# Fitting a minibinder to ribosomal protein bL21

On large ribosomal subunit protein bL21, the binder covers a patch of strands and adjoining loops, where aromatic and aliphatic side chains lie among polar and positively charged ones. The binder is a helical protein of 73 residues that meets this surface with its first two helices.

Target sequence: MYAIIKTGGKQYRVQEGDIIDVELLNTDPGAQVEFGEVLFAFDGAKTQIGKPGIPNFLVYGEVVGTVKGEKVTSLKYKPSHNQCRKWGHRQHYTRVKITGIGSKRKGKEGNHGS

Starting binder: SRREFIDRAMDLILRIYQTRDAAGGRYSRRSRRRIYSILESLQRILEAGGFSRRAARAYRNAVREFERFLREN

Here is the predicted structure of the unmutated complex.
């Protein structure tokens, strides 16, 4: 099962069980997330192409945590004092494990918990 | 292998979407139609089972068409 999703302005090829790093989602580890902009899907026999996204199709994930993409080892002695205005320019990503790729969108599990 | 072939085709599809979006809508209607034509050929390759010499030749043609597109745009 393959899909191509677009999130945070970037595209990702995913399969169930993959781990990807996406633009920061402001979510806690363990949170469930859904990616609704699915550009392409292939289930092993049939393909679907989005116009612009595949209707009623979601990619599900679980937030693993936040990871840093920027190394700031040179900041230990304040190398950029002209840019030191209390907030650093850091690249943070959300690491997500893909838990499902589905063709039919359902309500959240809590809503279907009966 | 069939799995390796599927992976290659999916990677090419990913690259095509990345290329389209990196242009930020700068491609003409003709250029976008070329992109979708390549995507459609890859859909057919994947749905044909992706294992035959015909499928491998069609994949190589899709790669060549995409590379030509990149040089011209």

Every structure and every effect on binding described here is computed, not measured. Each variant is made from the incumbent, the best design so far, and compared with it. Substitutions always belong to the binder.

## Gln43Ser

What happens when a helix 2 glutamine shrinks to serine? The variant scores level with the incumbent. Serine still touches target Thr47 and Ile49, and losing the contact with target Phe40 and the hydrogen bond to Thr47 carries no apparent net cost.

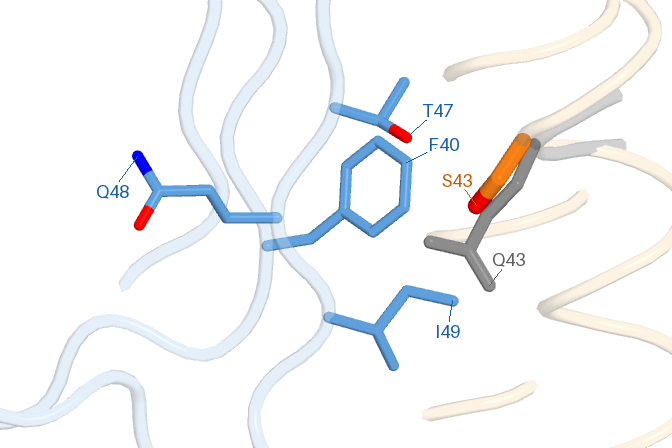
Gln43Ser near target Phe40, Thr47 and Ile49, with the old side chain gray, the new one orange and target residues blue. Here and below, any dashes link polar atoms that lie close in one sampled model; the text goes by what most predictions agree on, which may be fewer bonds.

## Asp7Trp

How does tryptophan fare in place of a helix 1 aspartate? This variant is expected to be a far weaker binder. Asp7 forms a salt bridge with target Arg13 and a hydrogen bond with target Tyr2. Lost charge or added bulk may be responsible, but the model cannot place the variant reliably.

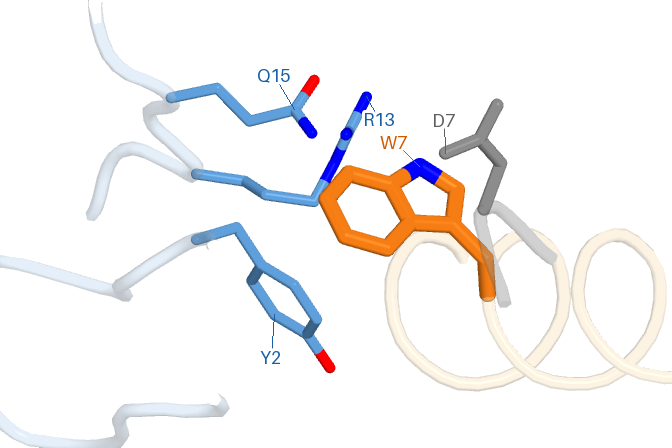
Asp7Trp beside target Tyr2, Arg13 and Gln15.

## Tyr17Leu + Gln43Val + Leu46Lys

What if both contacting helices change together? Binding becomes far less likely, by the model, and no dependable arrangement emerges. All three original residues touch target Phe40. Putting a charge where Leu46 meets target Phe40 and Phe42 is plausibly costly, though that substitution is not isolated.

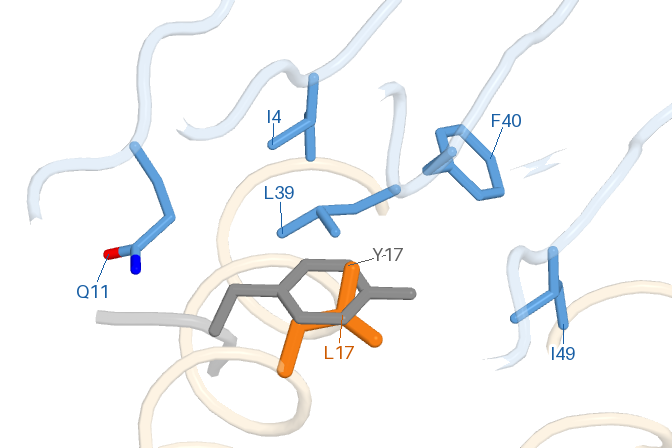
Tyr17Leu among target Ile4, Leu39 and Phe40.

## Asp21Gln

Can a neutral amide stand in for this aspartate? The variant scores far below the incumbent. Asp21 pairs with target Lys6 and hydrogen-bonds to target Gln11. Glutamine cannot form the salt bridge, a likely explanation, although the new binding geometry is uncertain.

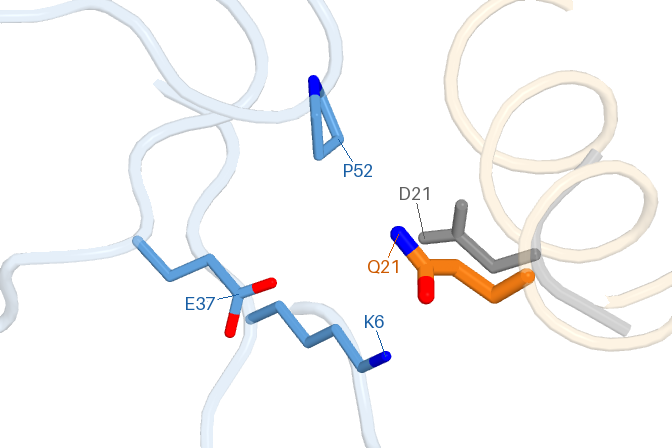
Asp21Gln, with the old binder laid onto the new pose, near target Lys6, Glu37 and Pro52.

## Gln43Ala

What does a lone methyl group do at position 43? It scores slightly above the incumbent and is carried forward. Alanine gives up the hydrogen bond to target Thr47 but touches target Phe40, Thr47 and Ile49, while binder Glu40 now reaches Ile49 too. Keeping nonpolar contact with Phe40 may distinguish alanine from serine.

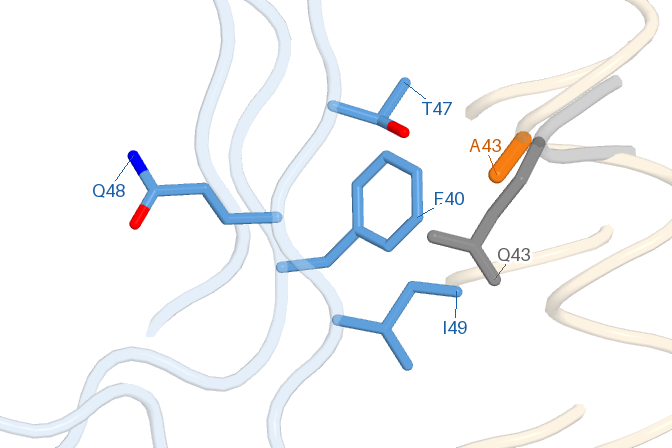
Gln43Ala facing target Phe40, Thr47 and Ile49.

## Tyr17Val

Does position 17 need its ring? With valine, predicted binding is about unchanged. Tyrosine lies against target Ile4, Leu39 and Phe40 and hydrogen-bonds to that leucine's backbone; valine keeps only the leucine packing. A new hydrogen bond from binder Arg20 to the backbone of target Gly50 may compensate.

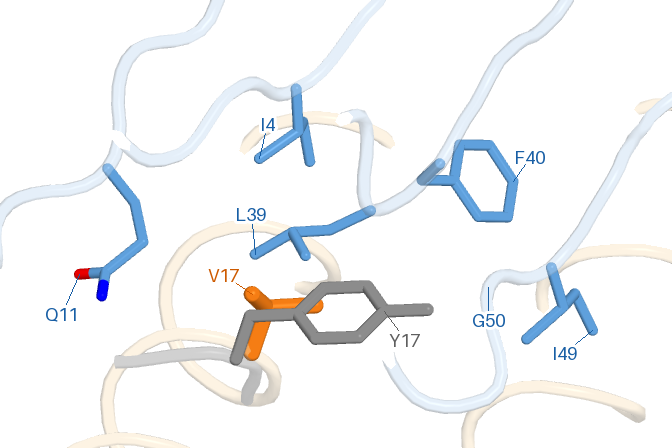
Tyr17Val near target Ile4, Leu39, Phe40 and Gly50.

## Leu14Tyr

And if position 14 acquires a ring? The variant scores about the same as the incumbent. Tyrosine retains target Ile4 and Gln11, adding contact with target Arg13 and a hydrogen bond to Gln11's backbone. Binder Asp7 and Met10 each lose a contact with that arginine, perhaps cancelling the gain.

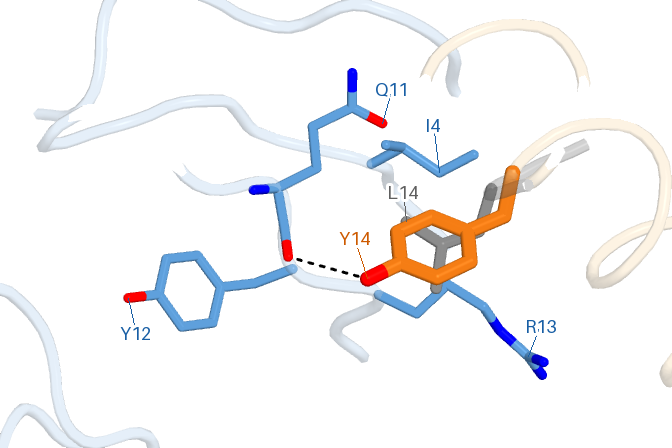
Leu14Tyr beside target Ile4, Gln11 and Arg13.

## Glu47Leu

Can packing replace hydrogen bonds at position 47? By the model, binding is about as likely as before. Leucine surrenders glutamate's hydrogen bonds to target Thr47 and adds contacts with target Phe42 and Ala45, apparently an even trade.

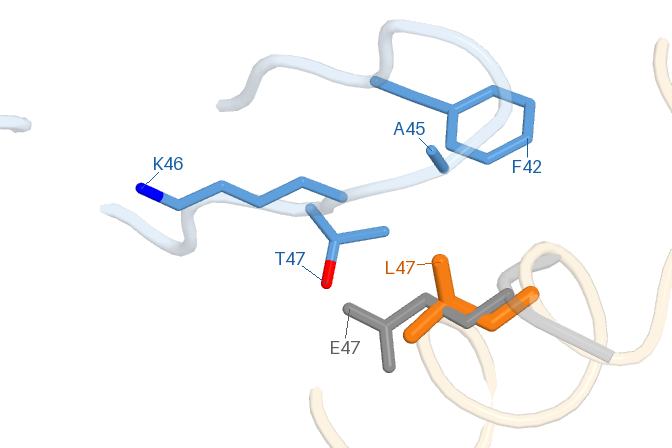
Glu47Leu near target Phe42, Ala45, Lys46 and Thr47.

## Ile13Leu

Does side-chain branching matter at position 13? The two isomers score alike. Leucine loses target Ile4 but stays against target Phe40, suggesting some latitude in shape here.

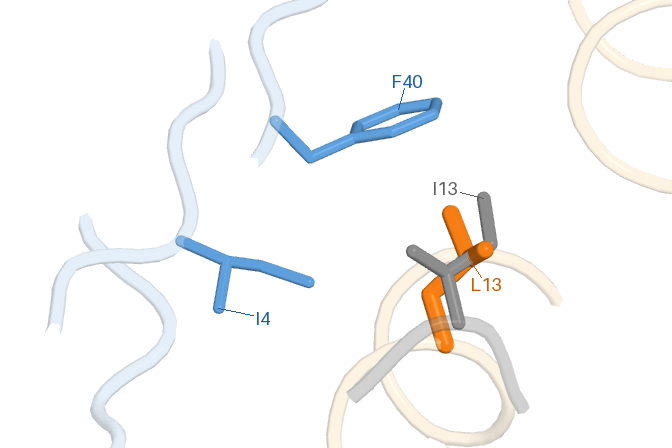
Ile13Leu beside target Ile4 and Phe40.

## Met10Phe + Asp11Tyr + Glu47Ser

What do two aromatics and a serine bring? Expected binding strength hardly moves. Phenylalanine keeps methionine's partners, target Tyr2, Ile4, Arg13 and Phe40, and adds target Phe42. Tyrosine finds no lasting partner where aspartate only grazes Arg13, and serine hydrogen-bonds to target Thr47 and the backbone of target Ala45.

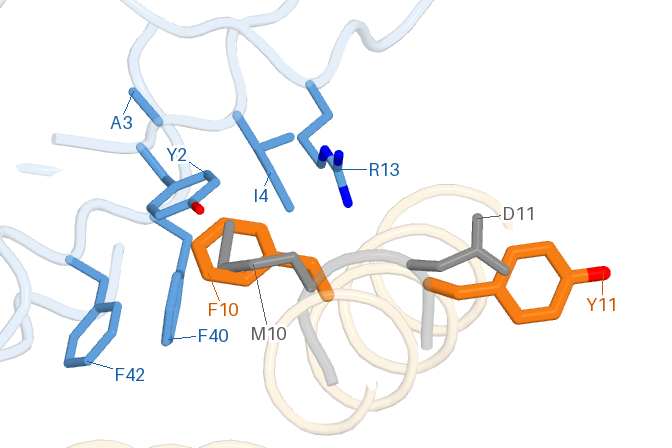
Met10Phe and Asp11Tyr near target Tyr2, Ile4, Arg13, Phe40 and Phe42.

## Leu39Ile

What follows from moving a branch in helix 2? The variant is expected to be a weaker binder. Leucine rests on target Ile49, whereas isoleucine has no stable contact. The binder shifts, and its Tyr36 and Glu40 lose their packing with target Lys51 and Ile49 respectively, which may explain the decline.

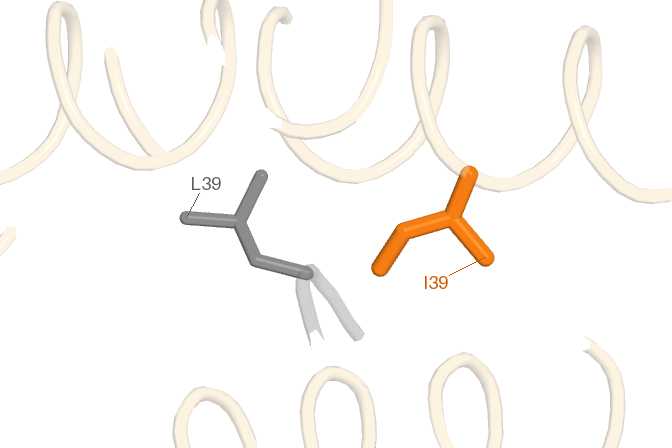
Leu39Ile, with the old binder laid onto the new pose and no target residue close enough to draw.

## Leu14Tyr + Arg20Leu + Ala43Arg

How does tyrosine 14 behave in company? The combination scores far below the incumbent. Tyrosine again bonds to the backbone of target Gln11, and the new arginine to target Thr47, while position 20 loses its faint contacts. Binder Asp21 loses its packing against target Lys6 and its hydrogen bond to Gln11. That disturbance may matter, but no single substitution can be blamed.

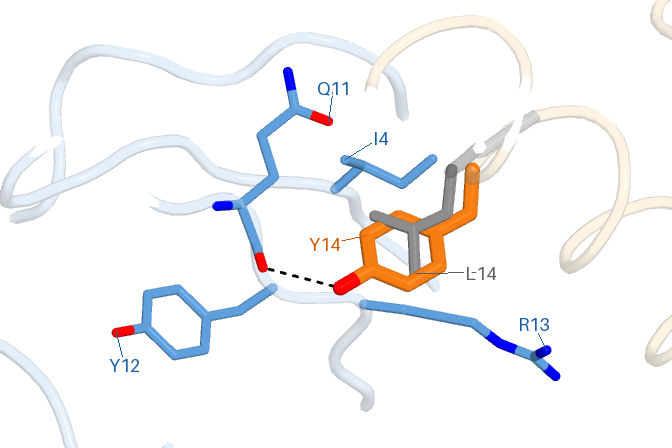
Leu14Tyr near target Ile4, Gln11, Tyr12 and Arg13.

## Glu65Arg

Does reversing a charge on helix 3 register? This variant is slightly more likely to bind, by the model, and becomes the incumbent. Neither residue steadily touches the target, so the contacts offer no explanation.

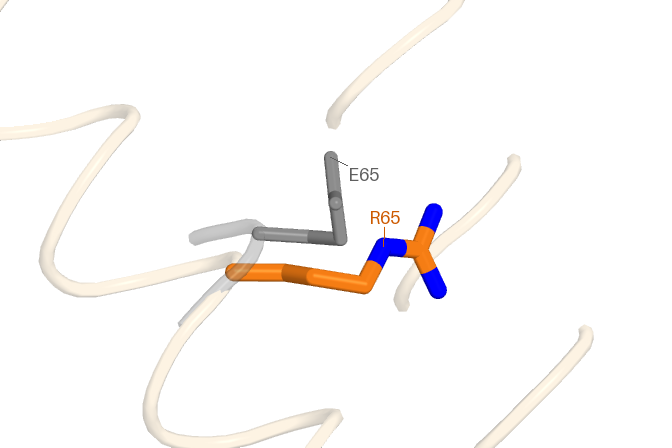
Glu65Arg, with no target residue close enough to draw.

## Tyr17Ser

How does a small polar residue serve at position 17? It scores below the incumbent. Serine only brushes target Ile4 and Leu39, giving up tyrosine's packing and backbone hydrogen bond. Since valine is tolerated, some nonpolar bulk seems to be what counts.

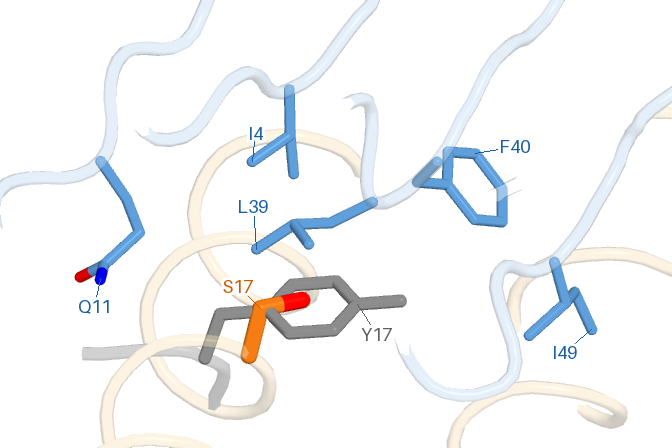
Tyr17Ser near target Ile4, Leu39 and Phe40.

## Ala43Arg + Gly50Asp + Ser52Gly

What about arginine 43 alongside two loop substitutions? The variant is expected to bind about as well as the incumbent. Arginine keeps alanine's contacts with target Thr47 and Ile49 and hydrogen-bonds to the threonine; neither loop position engages the target. Position 43 apparently has room for a long side chain.

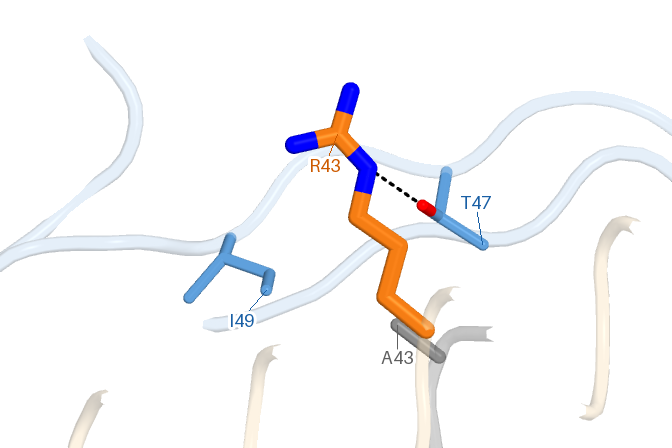
Ala43Arg beside target Thr47 and Ile49.

## Ala23Gly + Leu39Ile + Gly50Asp

And isoleucine 39 with substitutions in helix 1 and the loop? This variant scores above the incumbent, and all three are carried forward. Isoleucine now lies against target Phe40 and Ile49, where leucine only skims the latter. Binder positions 23 and 50 have no lasting target contact. Leu39Ile alone scores lower in an earlier background, so its fit probably depends on context, and the credit belongs to the combination.

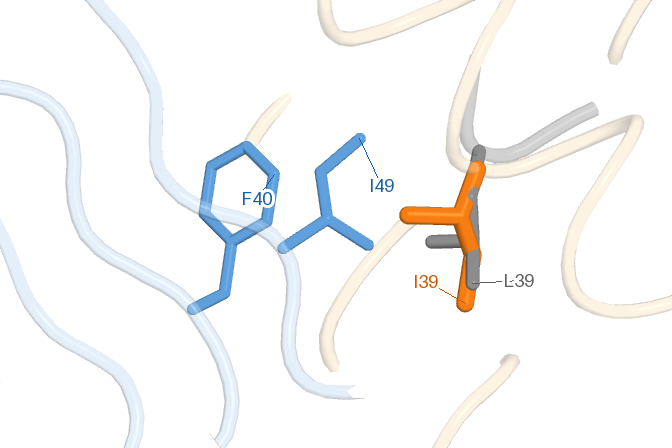
Leu39Ile beside target Phe40 and Ile49.

## Gln18His

What does histidine offer at position 18? The model makes this variant less likely to bind. Glutamine packs against target Gln11, whereas histidine hydrogen-bonds to it. That bond may not repay the lost packing.

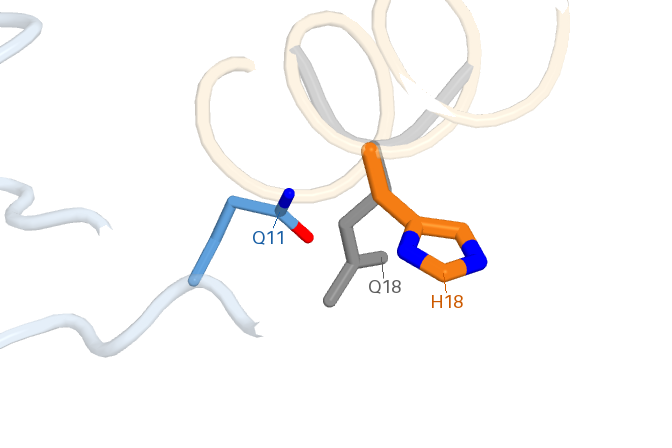
Gln18His beside target Gln11.

## Ala23Gly + Leu39Ile + Gln43Ala + Gly50Asp + Glu65Arg

The best design overall carries these five substitutions and is expected to be a far stronger binder than the starting design.

Final sequence: SRREFIDRAMDLILRIYQTRDAGGGRYSRRSRRRIYSIIESLARILEAGDFSRRAARAYRNAVRRFERFLREN

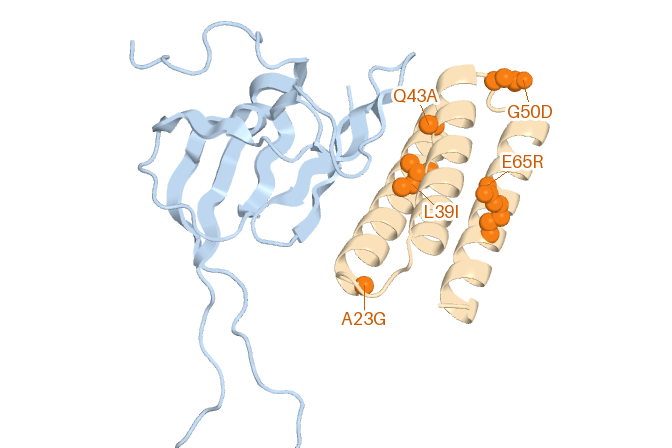
The whole final complex, with the target pale blue, the binder pale orange and side chains that differ from the start as orange spheres.

What, then, does this target want? The predictions favor a nonpolar core, with binder positions 6, 10, 13, 14 and 46 covering target Tyr2, Ile4, Phe40 and Phe42. Position 17 does well with either tyrosine or valine against target Leu39. Beside this core, they favor aspartates at binder positions 7 and 21, facing target Arg13 and Lys6.

Along helix 2, alanine has a slight edge at the tolerant position 43, and position 47 accepts either hydrogen bonding or nonpolar packing. Isoleucine 39 against target Phe40 and Ile49 is favored only with accompanying substitutions.

The predictions argue against giving up either aspartate, placing serine at 17 or histidine at 18, combining Leu14Tyr + Arg20Leu + Ala43Arg and, less certainly, putting a charge at 46 against the target's phenylalanines.